# Shaping a nanobody against a RelE/StbE toxin

The target is a RelE/StbE family mRNA interferase toxin from a type II toxin-antitoxin system of Leptolyngbyaceae: MAYRVEFKTEALAEIERLSPTNQERVLRKIRWLGDHFEQLTPQALTGNLSGLFKLRIGDYRSLYSFNDETELITIHRIGHRSGIYL

The starting binder is a nanobody (VHH): DVQLQASGGGSVQAGGSLRLSCVASQNISRFQLLGWYRQVPGSQRERVALIISIFPNYAGSVEGRFTISRDNAKNSIYLQMNNLKPEDSAVYYCRAKGRNDYWGQGTQVTVSS

Co-folded model of the target and the binder:
Amino acid sequence: MAYRVEFKTEALAEIERLSPTNQERVLRKIRWLGDHFEQLTPQALTGNLSGLFKLRIGDYRSLYSFNDETELITIHRIGHRSGIYL
Amino acid sequence: DVQLQASGGGSVQAGGSLRLSCVASQNISRFQLLGWYRQVPGSQRERVALIISIFPNYAGSVEGRFTISRDNAKNSIYLQMNNLKPEDSAVYYCRAKGRNDYWGQGTQVTVSS
Repeated sequence: MAYRVEFKTEALAEIERLSPTNQERVLRKIRWLGDHFEQLTPQALTGNLSGLFKLRIGDYRSLYSFNDETELITIHRIGHRSGIYL
Repeated sequence: DVQLQASGGGSVQAGGSLRLSCVASQNISRFQLLGWYRQVPGSQRERVALIISIFPNYAGSVEGRFTISRDNAKNSIYLQMNNLKPEDSAVYYCRAKGRNDYWGQGTQVTVSS
């Protein structure tokens, strides 16, 4: 069963600043996440990011949350792995 | 080069509805971002509703009242606007962004109280 995906305003701005090639890569992987989420083990974050999960997209990461009752994934952040956890 | 033709604007009373259309001169399936922005004179253009890949996304001020959709066979993007309010009055622009970034000419929406 596919999960629906929504983007917070910050994540939208981050997508728009990516190169066209990286936008395509990131959005393709996020679509894959929604399509396969029931079969995945989400990779939890810890510390001040507790409650969020990460999706790896090459050198980029997407930070997300999810709600299994509504079958919804919420994308909070998108950015390069070197800076996204700060 | 892609041409976007926006239409469907007009004047309505508060609580009314309008349906905006945007027709592209080329196949819209190749764009990662499709949607609608609006602008009032003296303000920056603001997001109203986008389709990002296959996912709709709405500004908080219009969620529940506006619905974005697309018809790839007609190369068209639509915005159904229900329960319109005076603060929805603006020029509405459609956008198609992929490798390049294209904008329509705009269509005026005026909502009177």

The site combines the target's strand residues Val5 and Phe7 with its helical residues Leu12, Ile15, Glu16, Pro20, Thr21, Gln23, Glu24, Leu27, Ile30 and Arg31. All structures and binding outcomes here are computed, not measured. Nanobody numbering is sequential rather than by an antibody scheme. Substitutions are always in the binder, and each variant is compared with the template, the best design so far.

## The helical face and the neighbouring strand

The binder's Gln32 and Leu33, in CDR1, lie against the target's Leu27 and Glu16 respectively, while Arg95 in CDR3 forms a salt bridge with Glu16. Does Q32R+L33N+R95H weaken or strengthen binding? It is predicted to weaken it. The variant cannot be placed reliably on the target, and no single substitution can be blamed.

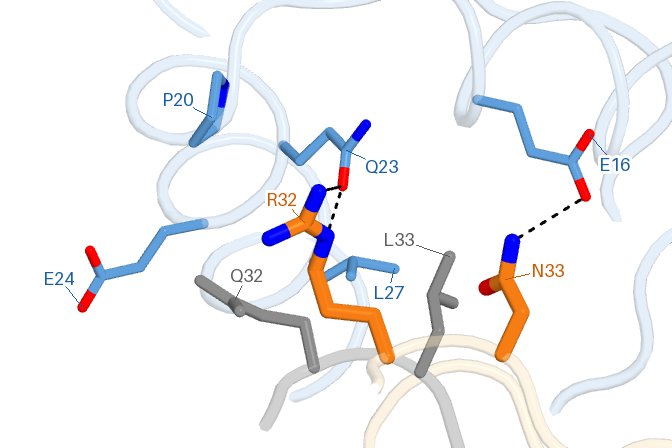
Q32R and L33N near the target's Glu16, Gln23 and Leu27, with old side chains gray, new ones orange and target residues blue. Each close-up shows one of several predicted models, with close polar atoms joined by dashes; the text counts only contacts that most of the models share.

Ile54 in CDR2 rests on the target's Arg31. Does I54Q compromise binding? Yes, in the prediction, and the binding pose becomes uncertain. Arginine has a hydrocarbon stem beneath its charged tip, which compact, nonpolar isoleucine may cover better than glutamine does.

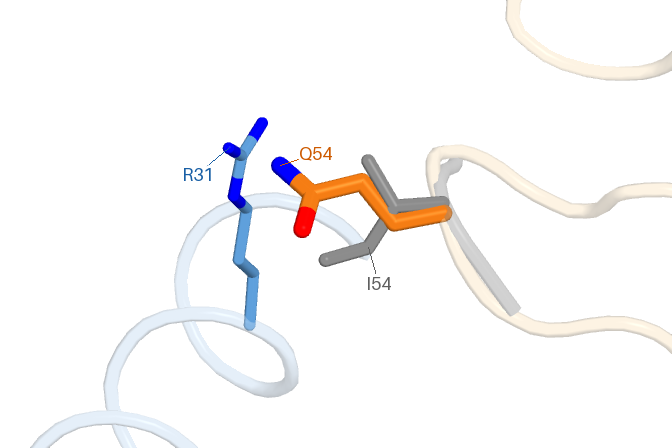
I54Q beside the target's Arg31, with the variant laid onto the template's pose.

Phe55 in CDR2 contacts the target's Val5, Phe7 and Arg31. Does F55W disrupt association? No, the modelled association is promoted. Tryptophan keeps those partners and adds Ile30, so its larger ring system probably fills this mostly hydrophobic patch more fully. F55W enters the template.

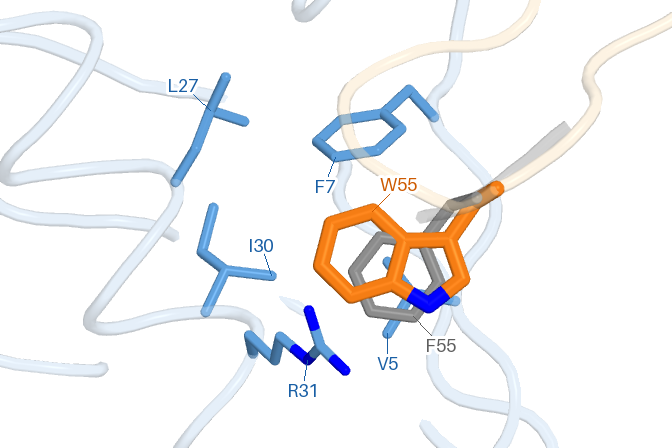
F55W among the target's Val5, Phe7, Ile30 and Arg31.

The binder's Leu33 and Arg95 meet the target's Glu16, and Asn57 in CDR2 hydrogen-bonds to the backbone of Phe7. Does L33S+N57D+R95T retain, exceed or fall short of the template's binding? It is predicted to fall far short, with no dependable pose. Aspartate cannot donate a hydrogen bond as asparagine does, and serine offers little packing surface, but their effects cannot be separated here.

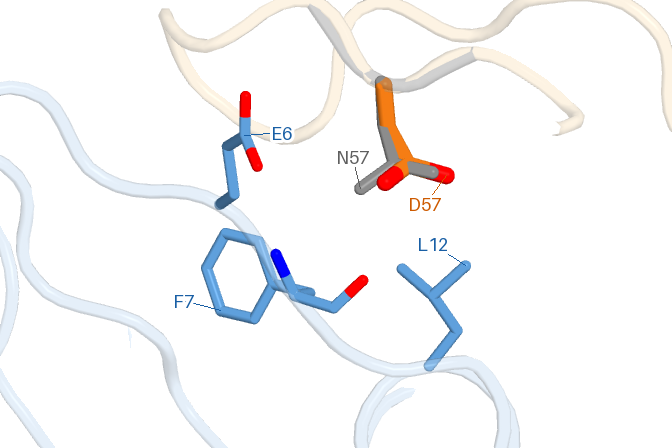
N57D near the target's Glu6, Phe7 and Leu12, with the variant laid onto the template's pose.

Leu33 sits against the target's Glu16, Trp55 covers the patch around Phe7, and Arg99 in CDR3 grazes Pro20. Does L33Y+W55T+R99K weaken or strengthen binding? Computed binding is much weaker, and no clear arrangement emerges. Trading tryptophan for small threonine is a plausible cause, though the other substitutions may contribute.

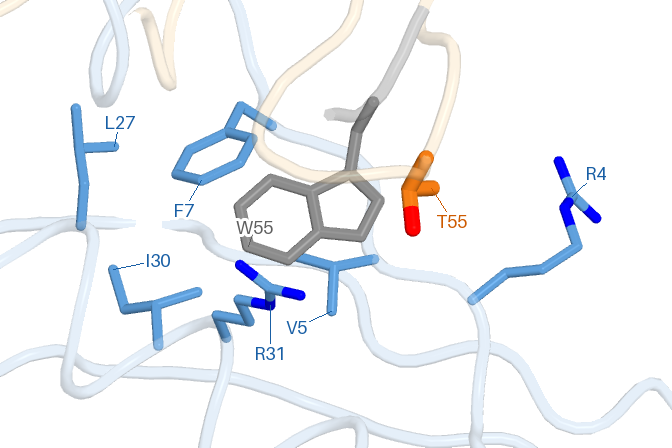
W55T facing the target's Val5, Phe7, Ile30 and Arg31.

## CDR2 and the hydrophobic centre

The binder's Ile52 nestles among the target's Phe7, Leu12 and Leu27. Does I52M compromise binding? Yes, predicted binding drops. Methionine keeps these partners and reaches Ile15, and the binder's Leu50 now meets Leu12, so the contacts do not explain the loss. A flexible chain may cost more to hold in place than branched isoleucine.

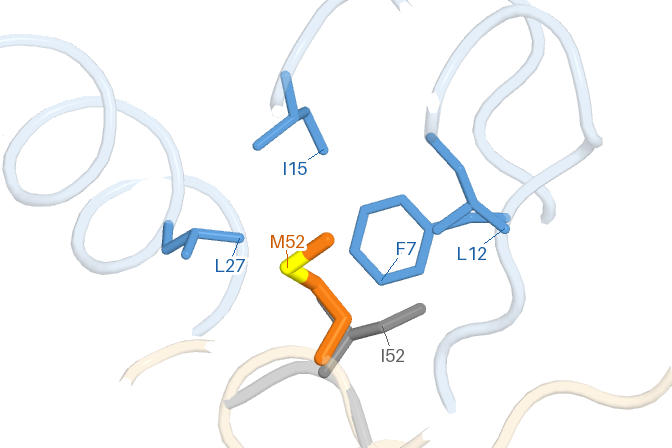
I52M among the target's Phe7, Leu12, Ile15 and Leu27.

With Ile52 in that same cluster, Ile54 on the target's Arg31 and Gly98 of CDR3 brushing Gln23, does I52L+I54E+G98A disrupt association? Yes, severely, according to the prediction, which leaves the pose unresolved. Glutamate might in principle pair with Arg31, but that possibility does not rescue this combination.

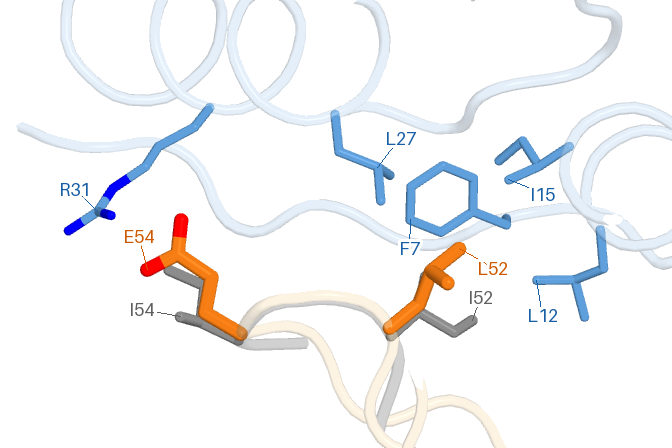
I52L and I54E near the target's Phe7, Leu12, Leu27 and Arg31.

Ile54 still leans on the target's Arg31. Does I54F retain, exceed or fall short of the template's binding? It falls far short in the model and has no trustworthy placement. Since both glutamine and phenylalanine do worse here, the position probably needs isoleucine's shape as well as its nonpolar character.

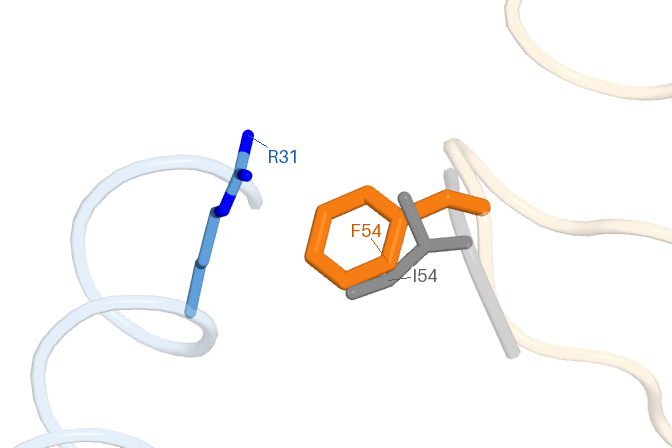
I54F beside the target's Arg31.

## CDR3 and the surrounding loops

The binder's Arg95 forms its salt bridge with the target's Glu16. Does R95H alone weaken or strengthen binding? It is predicted to strengthen it. Histidine makes no lasting target contact, but elsewhere Gln32 gains Glu24, Leu33 gains Ile15 and Leu50 gains Leu12, while Arg47 loses Leu12. The shorter side chain may let the surfaces settle together in a way that outweighs the salt bridge. R95H is carried forward, despite having been part of an earlier losing combination.

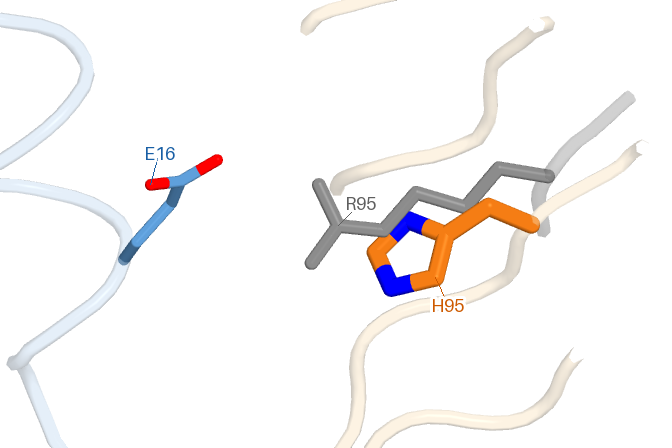
R95H near the target's Glu16.

The binder's Arg30 in CDR1 and Asn100 in CDR3 have no stable partners, while Trp55 touches the target's Val5, Phe7, Ile30 and Arg31. Does R30S+W55F+N100T compromise binding? Yes, modelled binding declines. Ser30 and Thr100 also stay clear of the target, and phenylalanine keeps tryptophan's partners. The smaller ring is a suspect, but is not tested alone here.

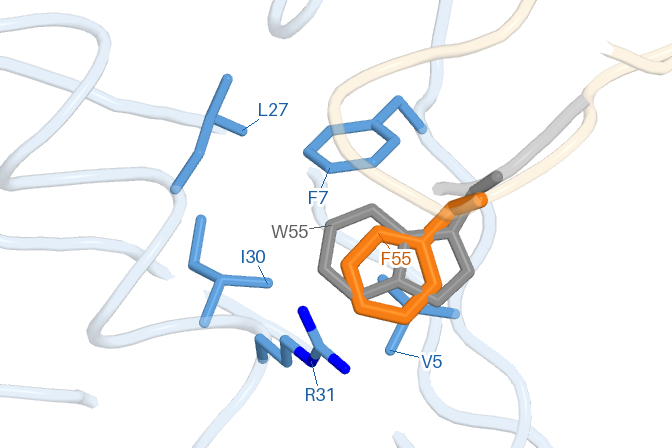
W55F among the target's Val5, Phe7, Ile30 and Arg31.

Ser53 in CDR2 lies on the target's Leu27, and Arg99 only skims Pro20. Does S53L+R99Y disrupt association? No, association is predicted to improve. Leucine spans Leu27 and Arg31, and tyrosine settles against Pro20, as aromatic rings often do with proline. Either could account for the gain, and both join the template.

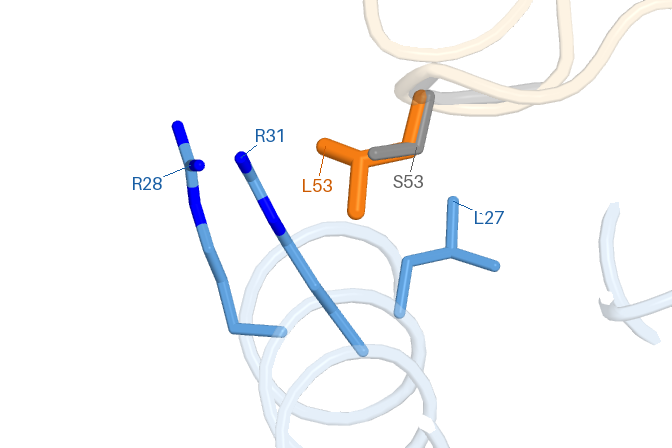
S53L near the target's Leu27, Arg28 and Arg31.

Leu33 now contacts the target's Ile15, Leu53 spans Leu27 and Arg31, and Gly98 grazes Pro20. Does L33Y+L53I+G98Y retain, exceed or fall short of the template's binding? Its computed binding falls short. Tyr33 lies on Glu16 and hydrogen-bonds to Gln23, Ile53 keeps only Leu27, and Tyr98 just reaches Glu24. The binder's Arg47 also gains a salt bridge with Glu16. The new polar contacts may not repay the cost of accommodating two bulky rings.

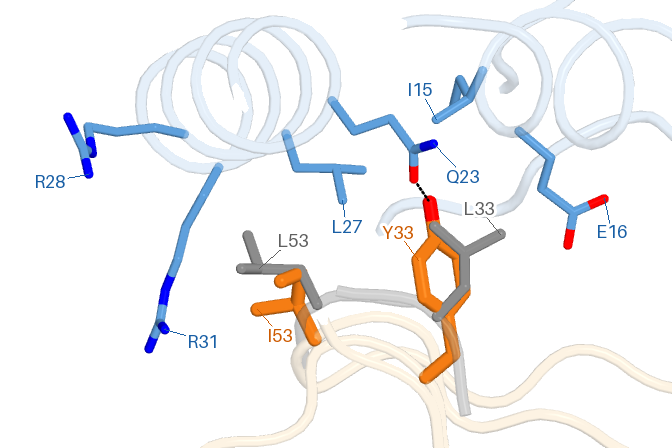
L33Y and L53I near the target's Ile15, Glu16, Gln23, Leu27 and Arg31.

## The aromatic patch and the interface rim

Trp55 continues to cover the target's Val5, Phe7, Ile30 and Arg31. Does W55F alone weaken or strengthen binding? Predicted binding weakens greatly. Phenylalanine touches the same residues, but presumably buries less of their surface. The binder's Glu63 also comes close to the target's Glu6, a potentially repulsive pairing. This variant isolates the preference for tryptophan.

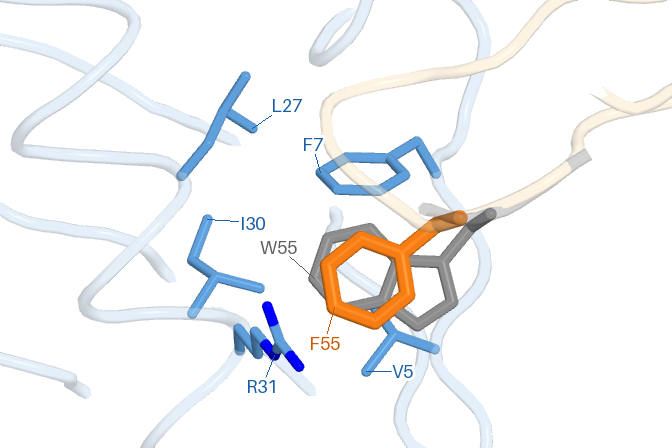
W55F against the target's Val5, Phe7, Ile30 and Arg31.

Leu53 rests on the target's Leu27 and Arg31, Asn57 now only brushes Phe7 and Leu12, and Asn100 has no stable partner. Does L53G+N57V+N100S compromise binding? No, the prediction is for stronger binding. Gly53 hardly meets Leu27, Val57 presses against Leu12, and Ser100 remains unengaged. Elsewhere, Ile52 gains Ile15 as Leu33 loses it, and Arg47 forms a salt bridge with Glu16. Valine may suit its hydrophobic neighbour, and glycine may let CDR2 reseat, but neither is isolated. All three substitutions are kept.

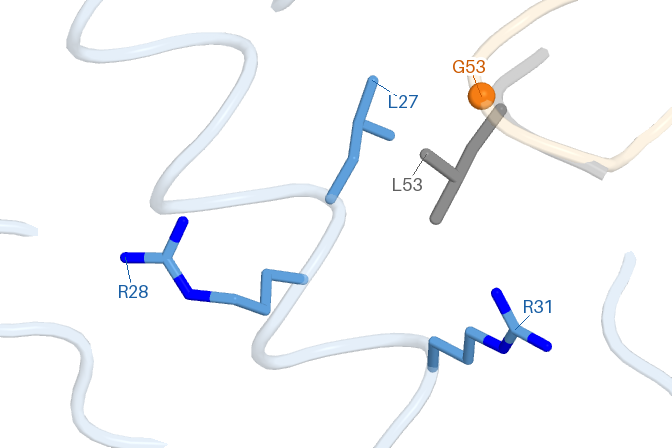
L53G near the target's Leu27, Arg28 and Arg31.

In CDR3, Gly98 lightly touches the target's Pro20 and Tyr99 lies against it. Does G98S+Y99V disrupt association? Yes, the modelled association suffers. Both new residues keep similar contacts with Pro20. Valine may cover it less well than a flat ring, or serine may restrict a loop that benefits from glycine.

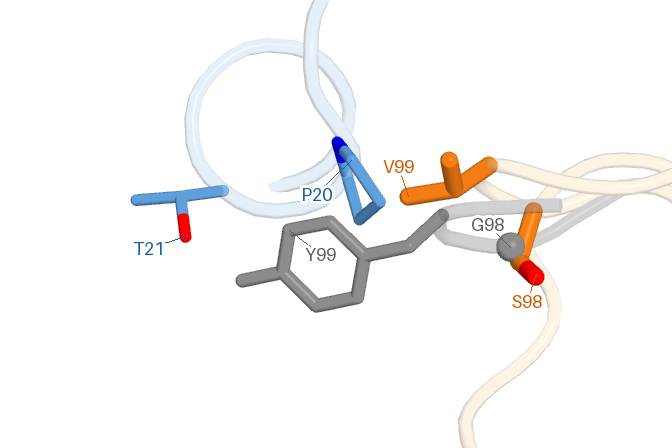
Y99V and G98S near the target's Pro20 and Thr21.

Val57 contacts the target's Leu12, and Lys97 in CDR3 sits just within reach of Glu16 and Gln23. Does V57I+K97I retain, exceed or fall short of the template's binding? It is predicted to fall far short. Ile57 keeps Leu12, Ile97 lies against Glu16, and Leu33 gains Gln23. Replacing a positive charge with hydrocarbon beside Glu16 may be costly, though crowding at position 57 is also possible.

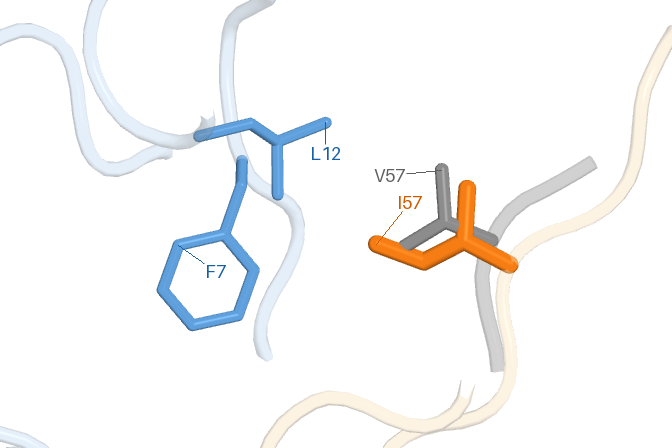
V57I near the target's Phe7 and Leu12.

## What this target wants

The best design carries S53G+F55W+N57V+R95H+R99Y+N100S. It has a confidently modelled interface and is predicted to bind far better than the start.

Its sequence is: DVQLQASGGGSVQAGGSLRLSCVASQNISRFQLLGWYRQVPGSQRERVALIIGIWPVYAGSVEGRFTISRDNAKNSIYLQMNNLKPEDSAVYYCHAKGYSDYWGQGTQVTVSS

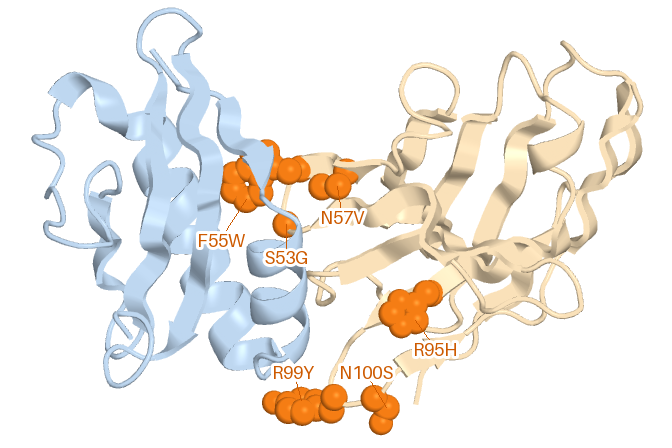
The final complex, with the target pale blue, the binder pale orange and side chains that differ from the start as orange spheres.

The predictions favor a hydrophobic CDR2 whose side chains fit closely. Position 55 wants tryptophan over the target's Val5, Phe7, Ile30 and Arg31. Position 52 suits isoleucine among Phe7, Leu12, Ile15 and Leu27, and position 54 suits isoleucine against Arg31. Histidine is preferred to arginine at 95, even without a direct contact.

The supporting positions are less certain, because none is tested alone. The favored design has a small hydrophobic Val57 on the target's Leu12, an aromatic Tyr99 on Pro20, and glycines at 53 and 98. Its Gln32 lies across Gln23, Glu24 and Leu27. Around the target's Glu16 it keeps Leu33, a salt bridge from framework Arg47, and Lys97.

The predictions argue against a smaller residue at 55, methionine at 52, and glutamine or phenylalanine at 54. Every combination that replaces Leu33, Lys97 or Gly98 also loses ground. Extra contacts alone are a poor guide on this surface, where shape appears to matter more.